Researcher: The target is a lysozyme inhibitor LprI family protein from Xanthomonadaceae, and the binder is a nanobody.

Target sequence: MEANNRDAAVLRPDYQACIAASGGVTPVMQDCIEAEAEFQAGRLASVYAKLLALLSAGNRAALESEQSAWMREKDAACAWNADEEGQGQRLEGNECALQMTASRADTLEKRLQSP

Starting nanobody, the first reference: QVQLVESGGGLVQPGGSLRLSCAASGSDFSLSSMGWYRQAPGKQRELVAHITVGGLMFYADSVKGRFTISRDNAKNTVYLQMNSLKPEDTAVYYCNEKRRFSRTGDGLTPVKYNSWGQGTQVTVSS

Predicted complex (target, then binder):
């Protein structure tokens, strides 16, 4: 199986199965997202640490600055206001954070493969 | 900028079915969450169904079990299959597209994108 340039390939089959079994029940879907977000956060932390260990001091500082900026961008992009976006939009905000985290991990993994 | 074009509305008898379609233009449809909202005369616009980027589906209690939202990212289209229609479902149905990020290079960049279609009338009358 080839994980090509289709972005959805980074989320685990377990996540897709969890969402499918949820029946659209919001608390169940939130649990699915939380479990996958924990996995992807761990994946991102692992690849980030590996990349830091390979880089020169200057390049480490640059990556640390990039990561801080990325985190601020994620928080801003995935924020929601219940009054403006309706109730229940917290689920979508959590999915937003999950997707950005997985995408960031993919980006850093590519850099690790071609330092 | 991006236009949403709804179709499939019309007049149907109670118990009948309709399938709404909403076609979007633009290259980032797969990064959008899509929704169907409806507004009856004198009432506020209300959420009917919503499908997220990752395929999570969300329904109003009044339509759960009767309506099904789906998407086809290859066709930039979201659908609403409406079965067992009731007079209370009579409204103008609006397609909504929301995006919180867009693709730039290998990453995602924050945006705030929220777009609405012109609406399609659904009338359920005996």
């Amino acid at each position: 199986m080839e994980a090509n340039n289709r972005d959805a390939a980074v989320l685990r089959p377990d996540y897709q199965a969890c969402i499918a079994a949820s029946g659209g029940v919001t608390p169940v879907m939130q649990d699915c997202i939380e479990a996958e977000a924990e996995f992807q956060a761990g994946r991102l932390a692992s690849v980030y640490a590996k990349l830091l260990a390979l880089l020169s001091a200057g390049n480490r500082a640059a990556l640390e600055s990039e990561q801080s900026a990325w985190m601020r961008e994620k928080d801003a992009a995935c924020a929601w206001n219940a009054d403006e976006e309706g109730q229940g939009q917290r689920l979508e905000g959590n999915e937003c954070a999950l997707q950005m985290t997985a995408s960031r991990a993919d980006t850093l993994e590519k850099r690790l493969q071609s330092p | 900028q991006v236009q949403l074009v709804e179709s499939g509305g019309g007049l149907v008898q109670p118990g009948g079915s309709l399938r709404l379609s909403c076609a979007a233009s633009g290259s980032d449809f797969s990064l959008s969450s899509m929704g169907w909202y409806r507004q009856a005369p004198g009432k506020q616009r209300e959420l009917v169904a919503h499908i997220t980027v990752g395929g999570l589906m969300f329904y109003a209690d009044s339509v759960k079990g009767r309506f099904t939202i789906s998407r086809d990212n290859a066709k930039n289209t979201v659908y609403l299959q409406m079965n067992s229609l009731k007079p209370e479902d009579t409204a103008v149905y609006y397609c909504n597209e929301k995006r919180r990020f867009s693709r730039t290079g290998d990453g995602l960049t924050p945006v705030k994108y929220n777009s609405w279609g012109q609406g399609t009338q659904v009338t359920v009358s005996s």

Everything discussed here, structures and outcomes alike, comes from a structure prediction model's scoring of the interface, and nothing has been measured in the lab. Residues are counted straight along each chain. The first design carries S to W at position 33, in CDR1. Can it out-bind the reference?

Modeller: No, it is predicted to fall short, so the starting nanobody stays the reference. The mutation swaps a small polar side chain for a large aromatic one. Neither version gets a placement on the target that can be trusted, so the contacts can't say why.

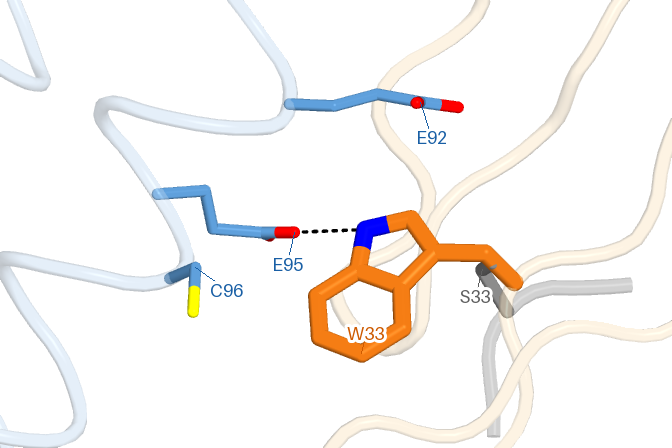
S to W at position 33, with the old side chain in gray, the new one in orange and target residues E92, E95 and C96 in blue. Each close-up shows one of several predicted models, with close polar atoms joined by dashes; the discussion ignores those that don't recur across predictions.

Researcher: The next design has three mutations: V to L at position 53 and G to A at position 54, both in CDR2, and L to Y at position 108, in CDR3. Is it worse at binding than the reference?

Modeller: Yes, it is predicted to be worse, and the reference stays. The CDR2 changes are modest in size, while the one in CDR3 trades an aliphatic side chain for an aromatic one with a hydroxyl. Again there is no reliable placement before or after, so the blame can't be assigned to any of the three.

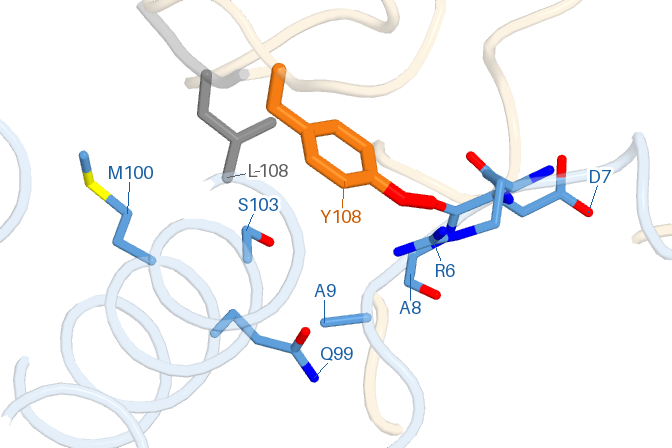
L to Y at position 108, shown with target residues R6, D7, A8, A9, Q99, M100 and S103.

Researcher: Evaluate how G to M at position 54, in CDR2, together with R to D at position 100, in CDR3, affects this binder compared with the reference.

Modeller: It probably matches the reference, which is therefore kept. One mutation adds a long, greasy side chain where there was none, and the other turns a positive charge into a negative one. With both placements uncertain, the tie could mean that neither matters or that two effects cancel.

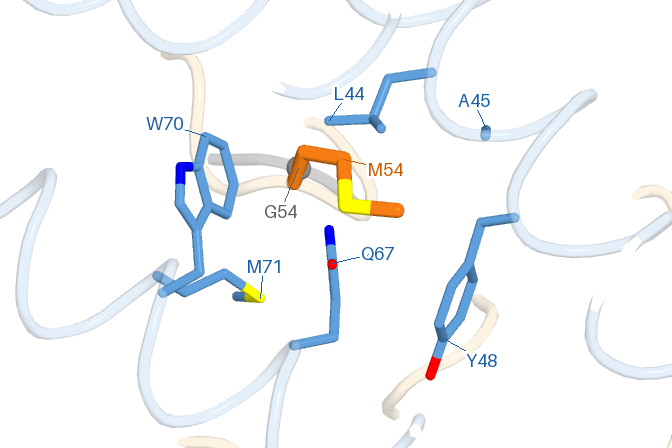
G to M at position 54, with the old binder laid onto the new pose and target residues L44, A45, Y48, Q67, W70 and M71 drawn.

Researcher: I would like to ask, if you don't mind, whether F to Y at position 101, in CDR3, is bad news for binding.

Modeller: No, the prediction is good news: this design ranks better and becomes the reference. The model now settles on a placement, with Y101 lying against the target's C96 and M100. Only one mutation is involved, so the gain belongs to it. Tyrosine keeps phenylalanine's aromatic ring and adds a hydroxyl, but no contact shows what that hydroxyl does.

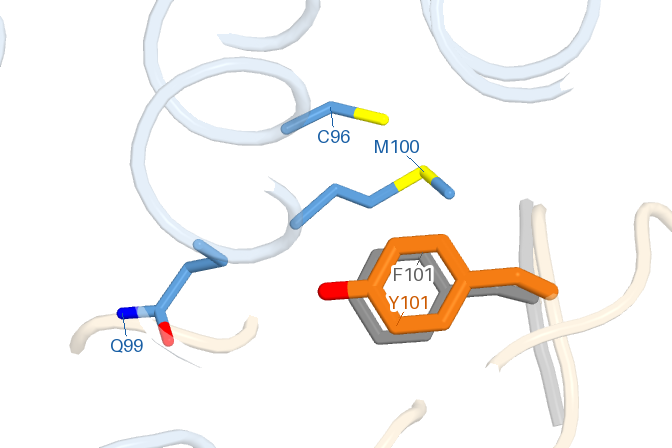
F to Y at position 101, beside target residues C96, Q99 and M100.

Researcher: Two CDR2 mutations come next: T to R at position 52 and L to S at position 56. Can this design out-bind the reference?

Modeller: No, it is expected to fall short, and the reference stays. In the reference, T52 rests on the target's E92 and hydrogen-bonds to E95, while L56 is buried against I19, M29, L91 and E95. With both mutations the model loses its grip on the placement. Serine is probably too small and polar to replace leucine on that mostly greasy patch, though the pair doesn't show how much each mutation costs.

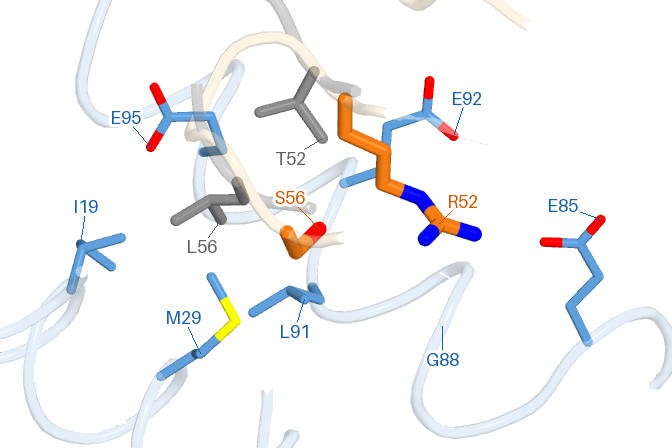
L to S at position 56 and T to R at position 52, with target residues I19, M29, E85, G88, L91, E92 and E95.

Researcher: Now G to A at position 54, in CDR2, with K to E at position 98, in CDR3. Is this design worse at binding than the reference?

Modeller: Yes, the prediction is worse, and the reference is unchanged. G54 gives the target's E95 a hydrogen bond through its backbone, and K98 has no lasting contact. After the change no placement is dependable. A new negative charge at 98 may sit badly on a binder that faces the acids E92 and E95, but the two mutations aren't separated.

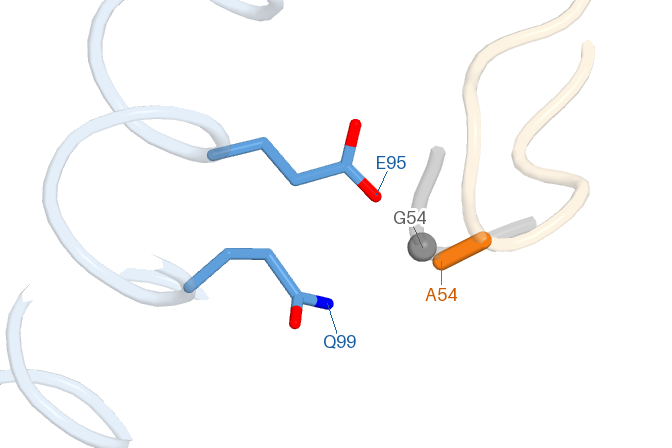
G to A at position 54, near target residues E95 and Q99.

Researcher: Evaluate how M to I at position 57, in CDR2, and P to V at position 110, in CDR3, affect the binder compared with the reference.

Modeller: Together they probably outperform it, so this design becomes the reference. Position 57 has no steady contact before or after, and V110 keeps proline's packing against the target's E73 and A77. The new contacts lie elsewhere in CDR3: R100 and K112 both rest on A77, and K112's side chain hydrogen-bonds to the backbone of A76. The loop seems to sit more favorably, but which mutation causes that isn't clear.

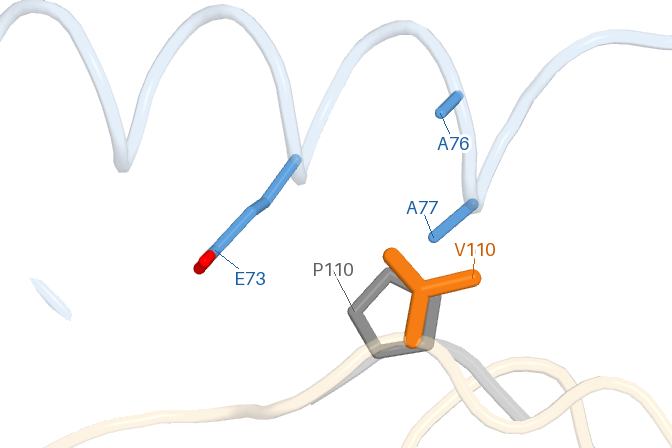
P to V at position 110, with target residues E73, A76 and A77.

Researcher: The next design combines G to N at position 54, in CDR2, with R to Y at position 103 and D to Y at position 106, both in CDR3. If you don't mind my asking, is that bad news for binding?

Modeller: Yes, the predicted news is very bad: the design ranks far below the reference, which stays. Three anchors are at stake. G54's backbone bonds to the target's E95, D106's backbone bonds to T107, and R103's side chain packs on R6 and hydrogen-bonds to the backbone of R6 and D7. None survives in a placement worth trusting. Two bulky tyrosines may force the loop out of position, but the mutations can't be told apart.

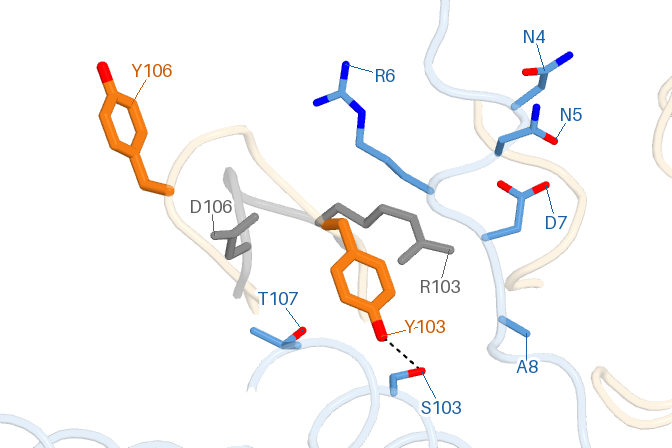
R to Y at position 103 and D to Y at position 106, with target residues N4, N5, R6, D7, A8, S103 and T107.

Researcher: Consider T to S at position 52 and V to S at position 53, in CDR2, plus D to G at position 106, in CDR3. Can this design out-bind the reference?

Modeller: No, it is predicted to fall short, and the reference stays. S52 keeps everything T52 had, the packing on the target's E92 and the hydrogen bond to E95. Position 53 makes only slight contact either way. What disappears is the backbone bond from 106 to T107, along with a hydrogen bond from the binder's S30 to D7. Losing those two polar links probably hurts, though no single mutation can be held responsible.

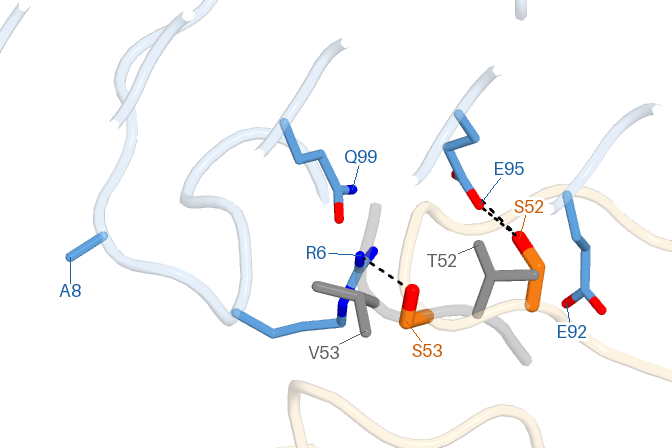
T to S at position 52 and V to S at position 53, with target residues R6, A8, E92, E95 and Q99.

Researcher: Three more: S to R at position 30, in CDR1, H to L at position 50, in CDR2, and R to Y at position 100, in CDR3. Is this design worse at binding than the reference?

Modeller: No, it is predicted to be far better, and it becomes the reference. The whole pose shifts. S30 had touched and hydrogen-bonded the target's D7, whereas R30 holds nothing steadily. At 50, a hydrogen bond to E92 gives way to leucine packing on the same residue. At 100, arginine's bonds to the backbone of A77 and A79 are lost, but tyrosine lies across A77, C96 and M100. Elsewhere, L56 now also reaches I33, S33 meets E92 and L47 meets G88, while Y101 lets go of M100. An aromatic ring probably suits the largely apolar surface under 100 better than a charge does, but the gain belongs to the trio.

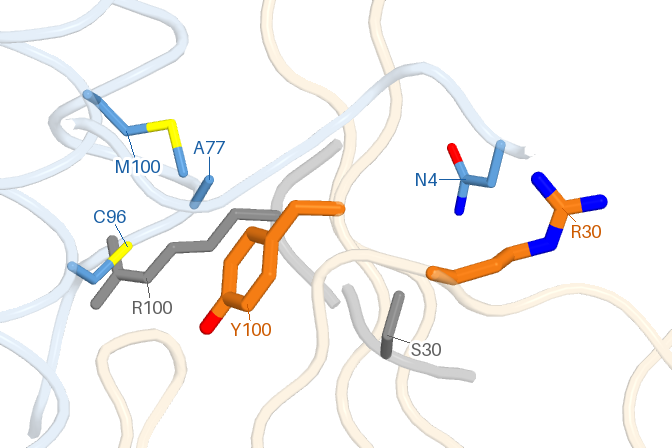
R to Y at position 100 and S to R at position 30, with the old binder laid onto the new pose and target residues N4, A77, C96 and M100 drawn.

Researcher: Evaluate how L to H at position 50 and F to I at position 58, in CDR2, with K to Q at position 98, in CDR3, affect the binder compared with the reference.

Modeller: They probably underperform it by a wide margin, so the reference stays. L50 packs on the target's E92, F58 covers T26, Q87 and G88, and K98 now forms a salt bridge with E92. The new design has no dependable placement. Neutral glutamine can't form that salt bridge, which is a likely part of the loss, but the three changes remain entangled.

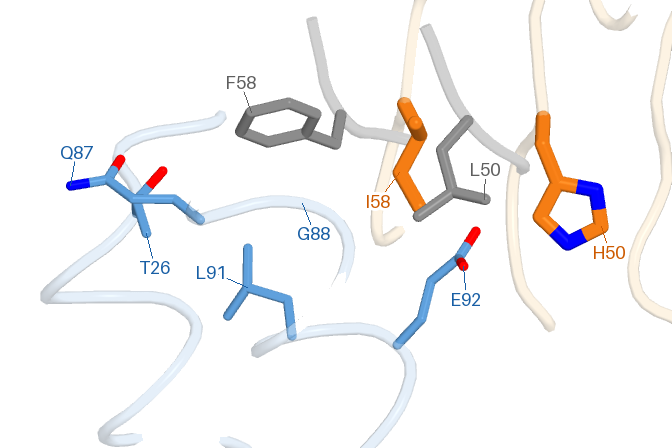
F to I at position 58 and L to H at position 50, with target residues T26, Q87, G88, L91 and E92.

Researcher: A single mutation now: L to W at position 108, in CDR3. May I ask whether it is bad news for binding?

Modeller: Yes, the prediction is bad news, and the reference holds. L108 packs on the target's E66; W108 turns to S103 and hydrogen-bonds to T107 as the pose shifts. Y101 regains M100, yet the binder's R103 ends up near the target's K110, and two positive charges should repel. That may be part of the cost of fitting the larger ring.

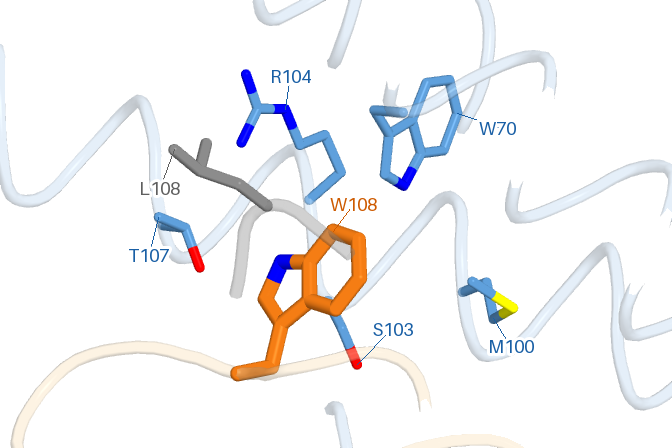
L to W at position 108, with the old binder laid onto the new pose and target residues W70, M100, S103, R104 and T107 drawn.

Researcher: Next, F to T at position 58, in CDR2, and V to R at position 110, in CDR3. Can this design out-bind the reference?

Modeller: No, it is predicted to fall far short, and the reference stays. T58 gains a hydrogen bond to the target's T26 and touches L91, but gives up F58's cover over Q87 and G88. R110 gains a salt bridge with E73 and gives up V110's packing on A77 and M100. The new polar contacts apparently don't repay the lost packing, though the pair doesn't show which loss weighs more.

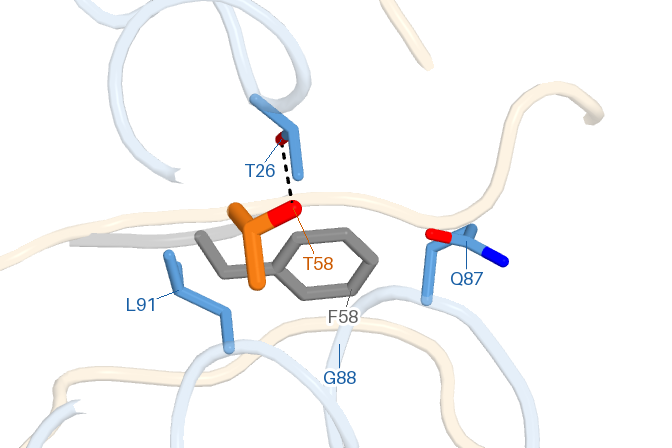
F to T at position 58, with target residues T26, Q87, G88 and L91.

Researcher: What about V to K at position 110 by itself? Is it worse at binding than the reference?

Modeller: Yes, it is predicted to be worse, and the reference is kept. V110 packs on the target's A77 and M100, while K110 finds no steady partner. A charged side chain is probably a poor match for those two apolar residues. Here the loss does belong to position 110.

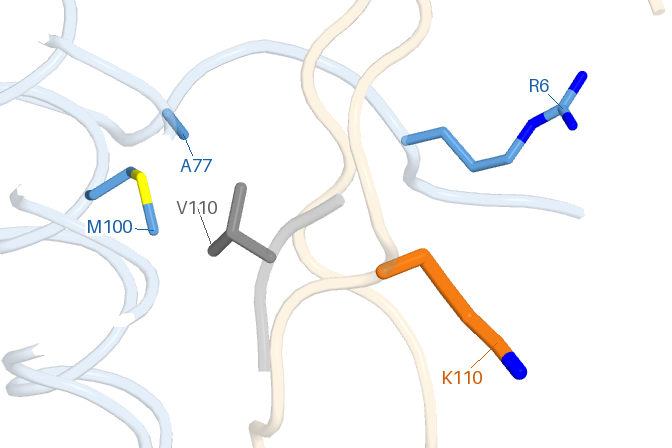
V to K at position 110, with target residues R6, A77 and M100.

Researcher: Evaluate how V to K at position 53 and G to R at position 54, in CDR2, with G to D at position 107, in CDR3, affect the binder compared with the reference.

Modeller: They probably underperform it badly, so the reference stays. Both 53 and 54 hydrogen-bond to the target's E95 through their backbones, and G107 only grazes W70 and R104. The new design has no placement to rely on. Positive charges near E95 might look attractive, but the added bulk may disturb the close backbone contact. The trio leaves that unproven.

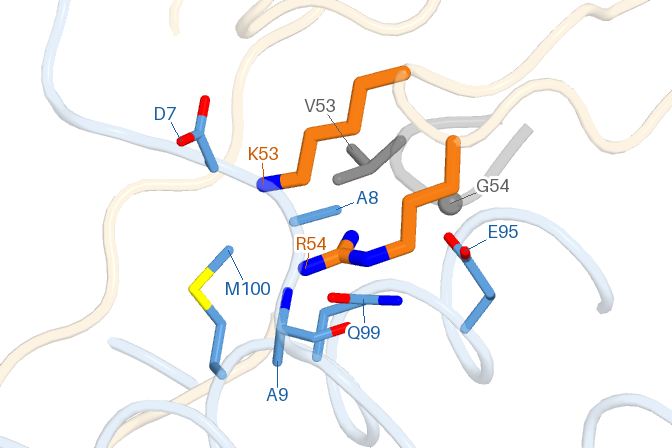
G to R at position 54 and V to K at position 53, with the variant laid onto the earlier design's pose and target residues D7, A8, A9, E95, Q99 and M100 drawn.

Researcher: And L to R at position 56, in CDR2, with R to Y at position 103, in CDR3: is that bad news for binding?

Modeller: Yes, very bad news by the prediction, and the reference is retained. L56 sits against the target's I19, M29, I33, L91 and E95, whereas R103 has only a slight contact with E73. The placement becomes unreliable. Putting a charge into that mostly greasy patch is the likelier problem, although R103 changes too.

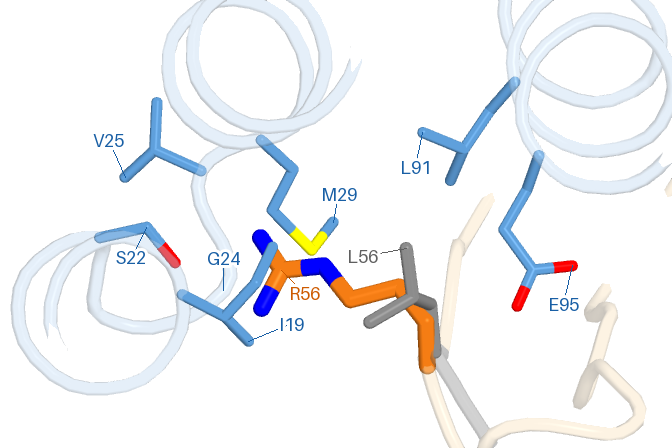
L to R at position 56, with the variant laid onto the earlier design's pose and target residues I19, S22, G24, V25, M29, L91 and E95 drawn.

Researcher: Which design stands as the overall best, and how does it differ from the start?

Modeller: It is the one that brought in R30, L50 and Y100, on top of Y101, I57 and V110 from earlier. It is predicted to rank far above the starting nanobody, with a confident interface.

Final sequence: QVQLVESGGGLVQPGGSLRLSCAASGSDFRLSSMGWYRQAPGKQRELVALITVGGLIFYADSVKGRFTISRDNAKNTVYLQMNSLKPEDTAVYYCNEKRYYSRTGDGLTVVKYNSWGQGTQVTVSS

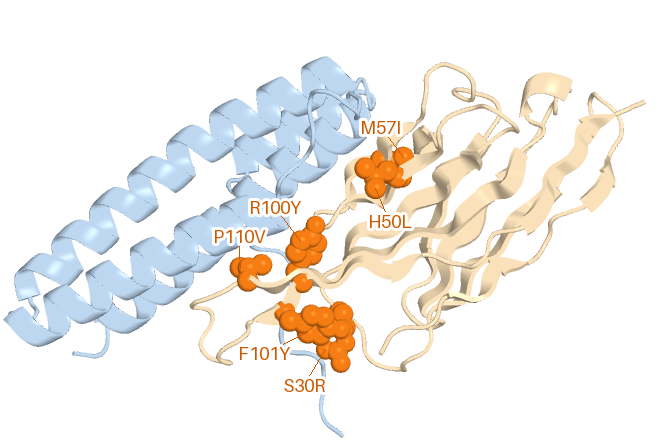
The whole final complex, with the target in pale blue, the binder in pale orange and the side chains that differ from the start as orange spheres.

Researcher: So what does this target want from a binder?

Modeller: The predictions favor greasy side chains over its apolar patches. Leucine at 56 fills the pocket around I19, M29, I33 and L91, and both designs that put serine or arginine there rank lower. Phenylalanine at 58 covers T26, Q87 and G88, and the isoleucine and threonine designs do far worse. These losses all come with other mutations. At 110, valine suits A77 and M100, and lysine alone is enough to hurt. Tyrosine at 100 lies on the same area, but arrives in a trio.

The acids E92 and E95 want a different treatment. Lysine at 98 pairs with E92, and designs with glutamate or glutamine there fall behind, again in company. T52 and the backbone at 53 and 54 hold E95. Most designs that alter this stretch lose ground, though methionine at 54 ties in an early pairing.

Three single mutations give the clearest guidance: tyrosine beats phenylalanine at 101, while tryptophan is disfavored at both 33 and 108. Overall, the predictions favor keeping the greasy contacts, keeping the positive charge at 98, and avoiding charge at 56 and 110 or oversized rings at 33 and 108.